Client: The site on this MarR family winged helix-turn-helix transcriptional regulator has a lone aromatic residue, a phenylalanine among leucines and charged side chains.

The target sequence is: MPNQNRTPTRREVGQQLSFALYSAANRMARLHKPLLEPFGLTFPQYLVMLELFSAAPRAVGDLGTKLGMDTGTITPLLKRLELLGVATRTRDRTDERRVLVALSATGEALRHELWG

The starting antibody Fv is: VH: EVQLQESGPSLVKPSQTLSLTCSVTGDSDTRNVVSWIRKFPGNKLEYMGYIVIFDRTDYHPSLKSRISITRDTSKNQHYLQLSSVTTEDTATYYCANLELDYWGEGTLVTVSA VL: DIVLTQSPATLSVTPGDSVSLSCRASQSIDKDLHWYQQKSHESPRLLIKYASTLVSGIPSRFSGSGSGTDFTLSINSVETEDFGMYFCQQDEGLPFTFGGGTKLEIK

The two are predicted to dock like this:
């Protein structure tokens, strides 16, 4: 919380950058809403789809790391994509702690709608 | 915040088709994908089915021959039709989002001669 | 279909008592088990998602535990507004199914 009227401290600069990043992220989400609404997708789910278009199958942990999401955050997002029929989750037979995410045929069809 | 509201007749005769509408307002993430659930007398809940992208549907196997779930995304409305109803279809009918964390108020439909 | 068996069917308690409600699945559903409360003339209300995650706005006296086939909803110090029906629901496999419910009623 800035209380200085002199050269900004490192903390004050970090707060300004944080606000800028927050605003940019919200603007990006708002710009994508008309694209995503027909499919019932949120912006974070759209980002997951983009990663899967880039490379699938992917381990849930790898997706989480790439997108900066822990397991508790990404698991519900993947559950939604699976319920929509655009992704599948399969337990890795060689390591039962690993779950692999792949695109379904319906998910692949979204490529042209979302990567346009 | 999302709001869902069921509407339709409260009384349907046996062998007729039960038709309900779910109107969705608020959060656009939910407007295009909806689930239908019913609660029987005696407090038994049954998931009936849903509609998602490209109008893909999934129906409870016991209802598959009689159920139709459709939508009109321009009106933010979803429709449930259940044909050939019997008194065993008497229930409170709910619409909800796909994850089932937002529910409509429910509407009681009685099937009676 | 994945069958969810809830027990007991009815719990009669005095406000202030602590209770546990059981939900048992016919096969492993990992943590894809959710708990709902439904009071008379109201819609179901989500309390706990993914076995143990308390939903925002739900009082902390509610908690959930379990994975695989055996799940528990606990209410620490029941309050008068807690009386009603409690349902478990799974979404690990289609069709999604609900348990038969536990009625929590005043003694």
């Amino acid at each position: 919380m800035p209380n200085q009227n002199r050269t900004p401290t490192r903390r004050e600069v970090g707060q300004q950058l944080s606000f800028a990043l927050y605003s940019a992220a919200n603007r990006m989400a708002r710009l994508h809403k008309p694209l995503l609404e027909p499919f019932g997708l949120t912006f974070p789910q759209y980002l997951v789809m983009l990663e899967l278009f880039s490379a699938a199958p992917r381990a849930v942990g790898d997706l989480g790391t790439k997108l900066g999401m822990d397991t508790g955050t990404i698991t519900p997002l993947l559950k939604r994509l699976e319920l929509l029929g655009v992704a599948t989750r399969t337990r890795d037979r060689t390591d039962e702690r690993r779950v692999l995410v792949a695109l379904s045929a319906t998910g692949e069809a979204l490529r042209h709608e979302l990567w346009g | 915040e999302v709001q869902l509201q069921e509407s339709g007749p409260s009384l349907v005769k046996p062998s007729q088709t039960l038709s309900l509408t779910c109107s969705v307002t608020g959060d656009s993430d939910t407007r295009n994908v909806v689930s239908w659930i019913r609660k029987f007398p005696g407090n038994k809940l049954e998931y009936m089915g849903y509609i998602v992208i490209f109008d893909r549907t999934d129906y409870h196997p016991s209802l598959k021959s009689r159920i139709s779930i459709t939508r009109d995304t321009s009106k933010n409305q979803h429709y449930l039709q259940l044909s050939s109803v019997t008194t065993e279809d008497t229930a409170t009918y709910y619409c909800a989002n796909l994850e089932l964390d937002y529910w409509g108020e429910g509407t009681l439909v009685t099937v009676s001669a | 279909d994945i069958v969810l068996t809830q027990s007991p069917a009815t719990l009669s308690v005095t406000p202030g008592d602590s209770v546990s409600l059981s939900c048992r699945a016919s096969q492993s559903i990992d943590k894809d088990l959710h708990w709902y409360q439904q009071k008379s003339h109201e819609s179901p209300r989500l309390l706990i998602k993914y076995a143990s995650t308390l939903v925002s706005g739900i009082p902390s006296r509610f908690s959930g535990s379990g994975s695989g086939t055996d799940f528990t909803l606990s209410i620490n110090s029941v309050e008068t507004e807690d009386f009603g029906m409690y349902f478990c629901q799974q979404d690990e496999g289609l069709p999604f199914t609900f348990g038969g419910g536990t009625k929590l009623e005043i003694k």

Consultant: Every structure and outcome here is computed by a prediction model, with nothing measured in a lab. H: and L: mark the antibody's heavy and light chains, target residues have no prefix, and numbering is sequential along each chain. Each variant builds on the reference, the best design so far.

Client: Assess whether asparagine in place of H:Arg31, with threonine in place of H:Ile53, damages binding. The arginine pairs with Glu37, and the isoleucine lies against Phe39, Val86, Thr106 and Leu110.

Consultant: It does; predicted binding suffers. No reliable pose emerges. Losing the charge, the nonpolar bulk or both could explain it.

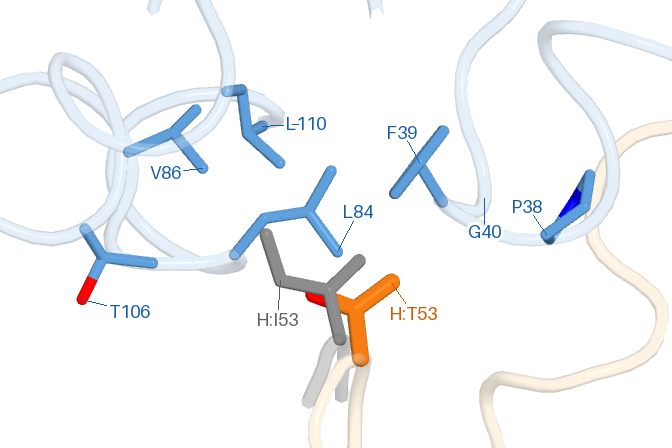
Threonine in place of H:Ile53 near Phe39, Val86 and Leu110, with the old side chain gray, the new one orange and the target's residues blue. The close-ups each come from a single predicted structure, whose polar contacts are dashed; some don't hold up in repeat predictions, and the text doesn't count them.

Client: Does glutamate in place of both H:Leu98 and L:Asp91 reduce binding? The leucine touches Arg80, Leu83 and Leu84, while the aspartate forms a salt bridge with Lys79.

Consultant: Yes, it sharply reduces predicted binding, and the antibody's placement becomes uncertain. Burying a charge beside leucines is probably costly, though the longer light-chain acid may contribute.

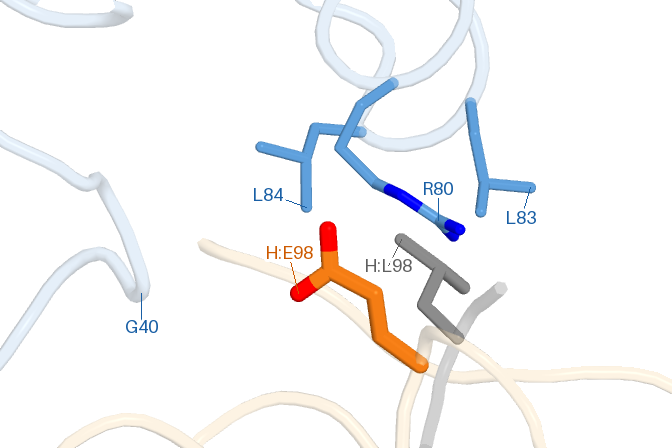
Glutamate in place of H:Leu98, near Arg80, Leu83 and Leu84.

Client: Determine whether binding rises with histidine in place of H:Val33, which touches Leu84, and asparagine in place of L:Asp32, which pairs with Lys79.

Consultant: Yes, it rises in the prediction, and this becomes the reference. Histidine still meets Leu84, and asparagine hydrogen-bonds to Lys79. The pose shifts: H:Asp29 gains a salt bridge with Arg80 and H:Tyr50 settles against Leu83, while H:Phe54 leaves Thr106 and Leu110. That reseating may be the benefit, but neither replacement can be credited alone.

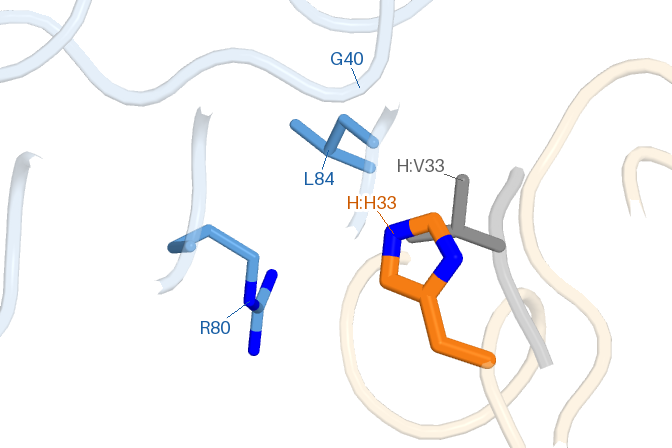
Histidine in place of H:Val33, near Gly40, Arg80 and Leu84.

Client: H:Val52 rests on Leu84, and L:Tyr50 on Pro76 and Lys79. Is the variant with isoleucine in place of H:Val52 and valine in place of L:Tyr50 a stronger binder than the reference?

Consultant: No, it is predicted to be much weaker, with no dependable pose. Isoleucine may crowd Leu84, or valine may fall short of the surface the ring covers.

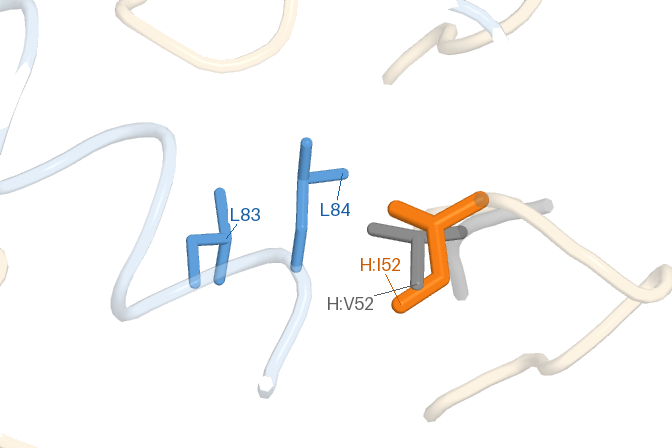
Isoleucine in place of H:Val52, near Leu83 and Leu84.

Client: Assess whether tyrosine in place of H:Asp29 and alanine in place of L:Asp30 damage binding. These acids pair with Arg80 and Arg91, respectively.

Consultant: They do; modelled binding suffers badly. The docking is unclear, plausibly because both arginines lose an acidic partner.

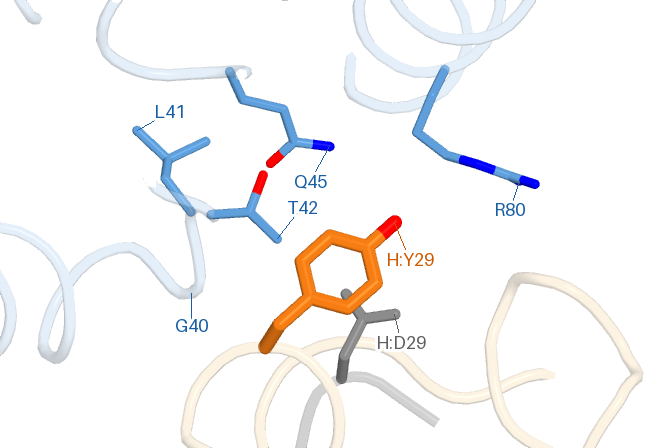
Tyrosine in place of H:Asp29, near Gly40, Thr42 and Arg80.

Client: Does leucine in place of H:Tyr50, with tyrosine in place of H:Phe54, reduce binding? H:Tyr50 touches Leu83 and hydrogen-bonds to its backbone, and H:Phe54 meets Phe39.

Consultant: No, predicted binding holds, and the reference stays. Leucine only grazes Leu83, the new tyrosine keeps Phe39, and L:Asp91 gains a backbone hydrogen bond to Lys79. The bond to Leu83 seems dispensable, or its loss is offset.

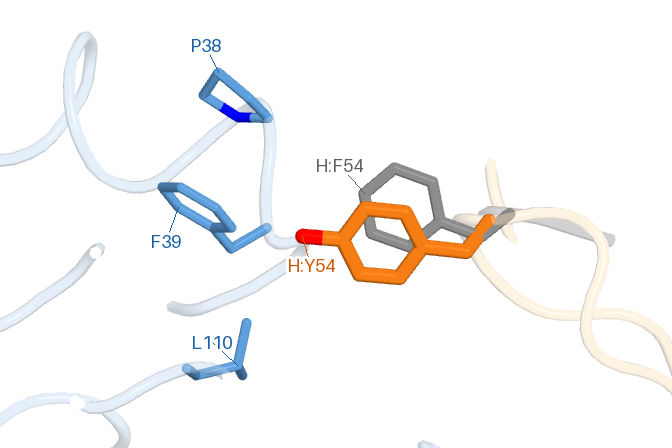
Tyrosine in place of H:Phe54, near Pro38, Phe39 and Leu110.

Client: Determine whether binding rises with phenylalanine in place of H:Ile53, which now touches Phe39 and Gly40.

Consultant: No, it falls in the prediction. The ring reaches Phe39, Leu84 and Val86, a seemingly suitable nonpolar patch, so the contacts don't explain the drop.

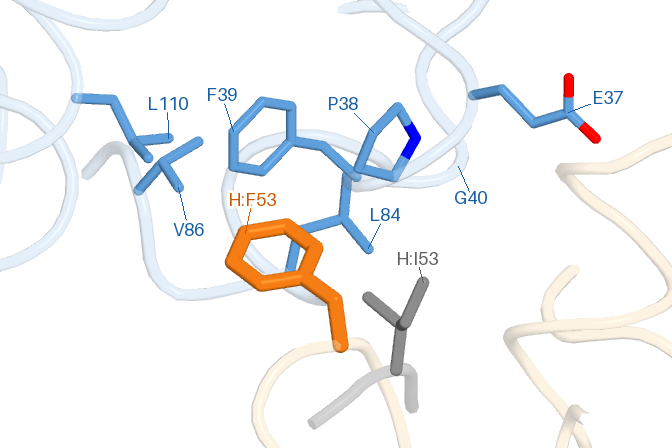
Phenylalanine in place of H:Ile53, near Phe39, Leu84 and Val86.

Client: Take aspartate in place of L:Ser28, asparagine in place of L:Leu94 and valine in place of L:Phe96. The serine has no lasting contact, and the others lie against Leu83. Is this variant stronger than the reference?

Consultant: No, it is computed to be far weaker. Aspartate finds no partner, asparagine merely brushes Leu83, and valine loses touch with it. Uncovering that leucine is the likely cost.

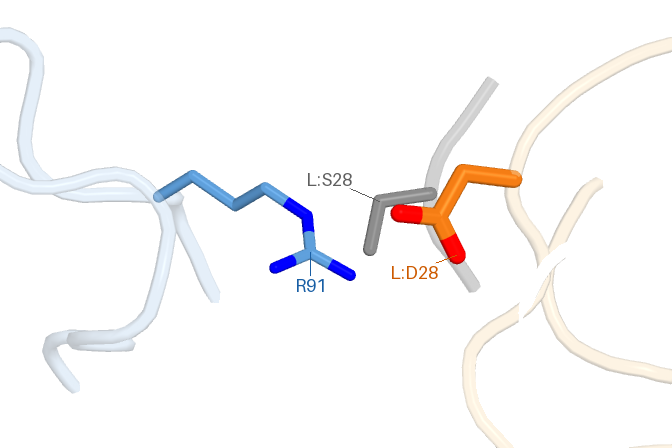
Aspartate in place of L:Ser28, shown with Arg91.

Client: Assess whether glutamine in place of L:Glu92 damages binding. The glutamate has a salt bridge with Arg91 and a backbone hydrogen bond to Arg89.

Consultant: It does; predicted binding suffers severely, leaving no trustworthy pose. Glutamine is similar in size but neutral, which suggests the charge matters beside these arginines.

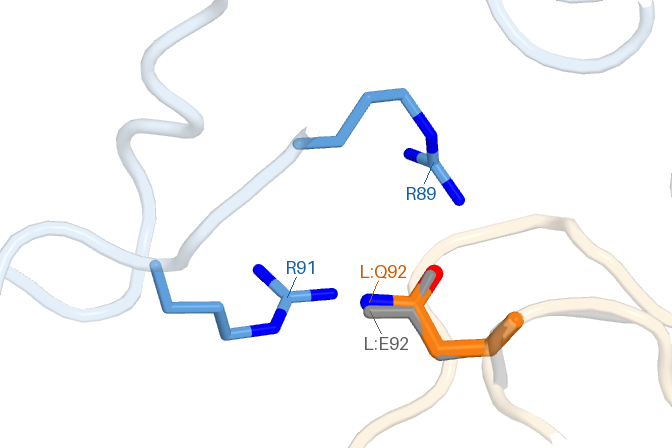
Glutamine in place of L:Glu92, laid onto the reference's pose near Arg89 and Arg91.

Client: Does arginine in place of H:Phe54, which leans on Phe39, reduce binding?

Consultant: No, it increases predicted binding and is carried forward. Arginine keeps the Phe39 contact, and H:Ile53 gains Pro38. Its long stem may preserve the packing while its charged tip tolerates water better than a ring.

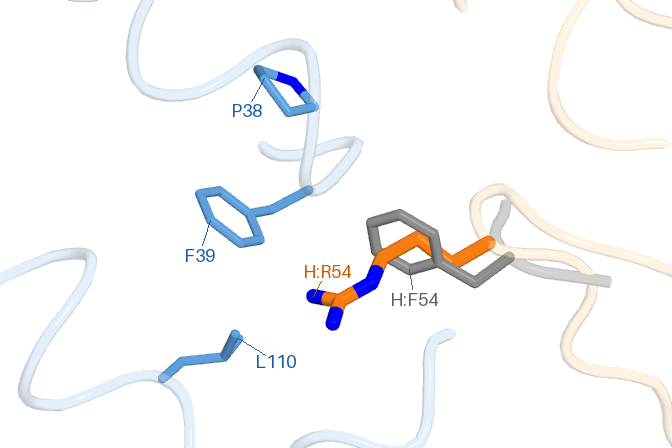
Arginine in place of H:Phe54, near Pro38, Phe39 and Leu110.

Client: Determine whether binding rises with leucine in place of H:Val34, threonine in place of L:Lys31 and aspartate in place of L:Glu92. Only the glutamate consistently contacts the target, pairing with Arg89 and Arg91.

Consultant: Yes, modelled binding rises, and all three join the reference. Aspartate keeps those salt bridges and adds a backbone hydrogen bond to Arg89. The shorter acid may fit better, though the other replacements, still without stable contacts, could help indirectly.

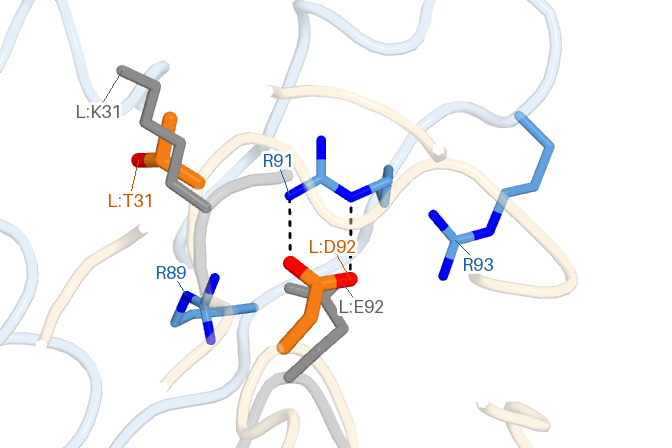
Aspartate in place of L:Glu92 and threonine in place of L:Lys31, shown with Arg89, Arg91 and Arg93.

Client: Is the variant with phenylalanine in place of H:Arg54 and glutamate in place of L:Asp92 stronger than the reference? The arginine touches Phe39, and the aspartate holds Arg89 and Arg91.

Consultant: No, it is predicted to be weaker. Phenylalanine still meets Phe39, but glutamate retains only the Arg89 salt bridge. At least one of these positions therefore seems to contribute to the earlier gains.

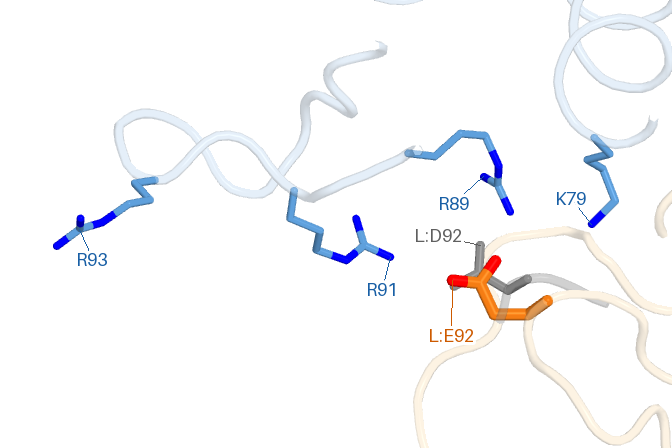
Glutamate in place of L:Asp92, near Lys79, Arg89 and Arg91.

Client: Assess whether asparagine in place of H:Asp29, lysine in place of H:Arg54 and leucine in place of L:Phe96 damage binding. The current partners are Arg80, Phe39 and Leu83, respectively.

Consultant: They do; expected binding suffers greatly, and no convincing pose appears. The replacements look conservative, but asparagine cannot form the Arg80 salt bridge, which is one possible cause.

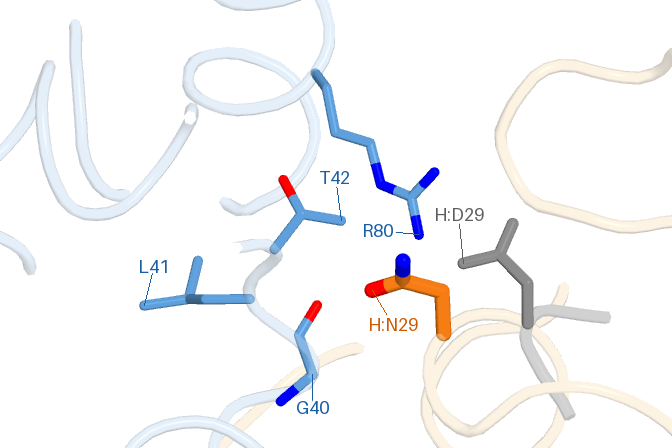
Asparagine in place of H:Asp29, near Gly40, Thr42 and Arg80.

Client: Does phenylalanine in place of H:Ile53, now with proline in place of L:Gly93, reduce binding? The isoleucine touches Phe39 and Gly40, and the glycine has no regular partner.

Consultant: No, it increases predicted binding, giving a new reference. The ring lies against Phe39, Val86 and Leu110, while proline makes no lasting contact. The pose shifts: H:Ser28, H:Arg31 and H:Asn32 engage Glu37, and H:Arg54 leaves Phe39. Since this phenylalanine fares worse alone in the earlier setting, the gain probably depends on proline stiffening its loop or on the intervening replacements.

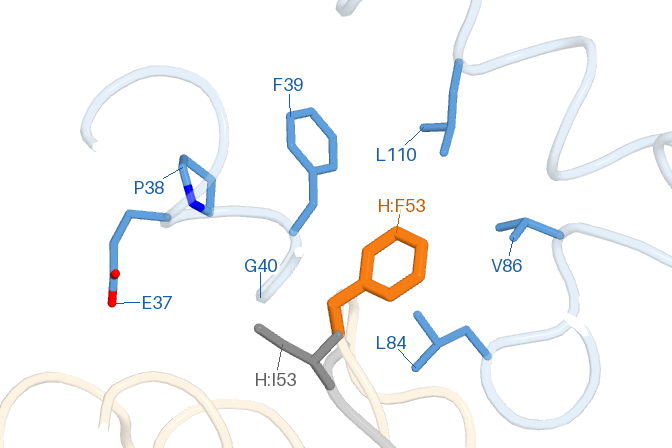
Phenylalanine in place of H:Ile53, near Phe39, Val86 and Leu110.

Client: Determine whether binding rises with isoleucine in place of H:Phe53, aspartate in place of L:Asn32 and glutamate in place of L:Asp92. The ring covers Phe39, Val86 and Leu110, L:Asn32 bonds to Lys79, and L:Asp92 pairs with Arg89.

Consultant: No, it falls steeply in the prediction. Isoleucine sits by Pro38, Phe39 and Gly40, glutamate hardly reaches the basic residues, and hydrogen bonds to Glu37 disappear. These losses apparently outweigh the new aspartate's salt bridge with Lys79.

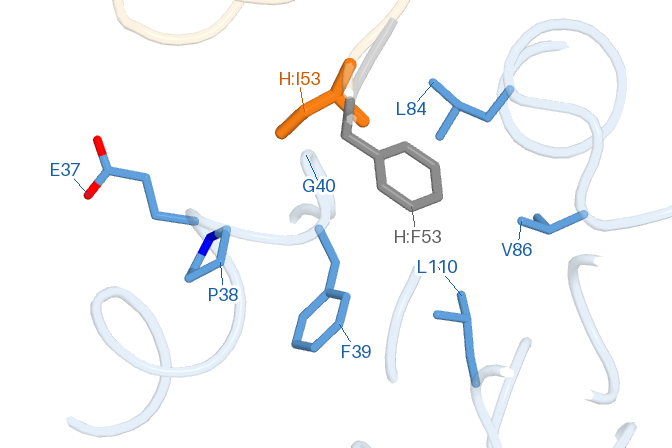
Isoleucine in place of H:Phe53, near Pro38, Phe39 and Gly40.

Client: Consider aspartate in place of H:Ser28, tyrosine in place of H:Asp29 and phenylalanine in place of L:Asp92. The serine hydrogen-bonds to Glu37, and the acids pair with Arg80 and Arg89. Is this variant stronger than the reference?

Consultant: No, it is modelled as far weaker. The new aspartate sits close to Glu37, which loses its salt bridge with H:Arg31. Tyrosine hydrogen-bonds to Arg80 and touches Gly40 and Leu84, while phenylalanine meets Arg89 and Val99. The added packing probably cannot repay the charge repulsion and lost salt bridges.

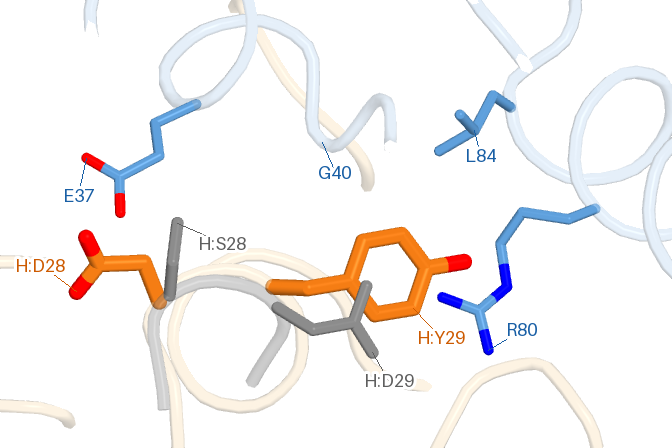
Tyrosine in place of H:Asp29 and aspartate in place of H:Ser28, near Glu37, Gly40, Arg80 and Leu84.

Client: Which design comes out best overall?

Consultant: The reference that introduces L:Pro93, predicted to bind far better than the start and with a confidently modelled interface. It also carries H:His33, H:Leu34, H:Phe53, H:Arg54, L:Thr31, L:Asn32 and L:Asp92.

Its sequence is: VH: EVQLQESGPSLVKPSQTLSLTCSVTGDSDTRNHLSWIRKFPGNKLEYMGYIVFRDRTDYHPSLKSRISITRDTSKNQHYLQLSSVTTEDTATYYCANLELDYWGEGTLVTVSA VL: DIVLTQSPATLSVTPGDSVSLSCRASQSIDTNLHWYQQKSHESPRLLIKYASTLVSGIPSRFSGSGSGTDFTLSINSVETEDFGMYFCQQDDPLPFTFGGGTKLEIK

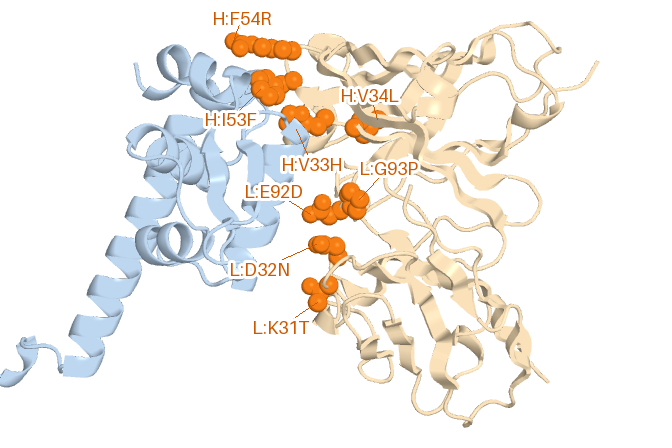
The whole final complex, with the target pale blue, the binder pale orange and the side chains that differ from the start as orange spheres.

Client: What does this target want from a binder?

Consultant: The predictions favor a nonpolar center flanked by matched charges. H:Leu98, L:Leu94 and L:Phe96 cover Leu83, while H:Val52 and H:His33 cover Leu84. H:Phe53 suits the Phe39 patch, but only in some settings.

Acids face the basic residues: H:Asp29 and H:Glu99 at Arg80, L:Asp91 at Lys79, L:Asp30 at Arg91 and L:Asp92 at Arg89. That last position has the clearest case for a negative charge. Elsewhere, H:Ser28, H:Arg31 and H:Asn32 offer Glu37 hydrogen bonds or positive charge, and H:Arg54 pairs with Glu113.

The predictions disfavor neutralizing the acids, placing an acid beside Glu37, and putting small or polar side chains where the leucines and phenylalanine cover Leu83, although most of that evidence comes from combined replacements.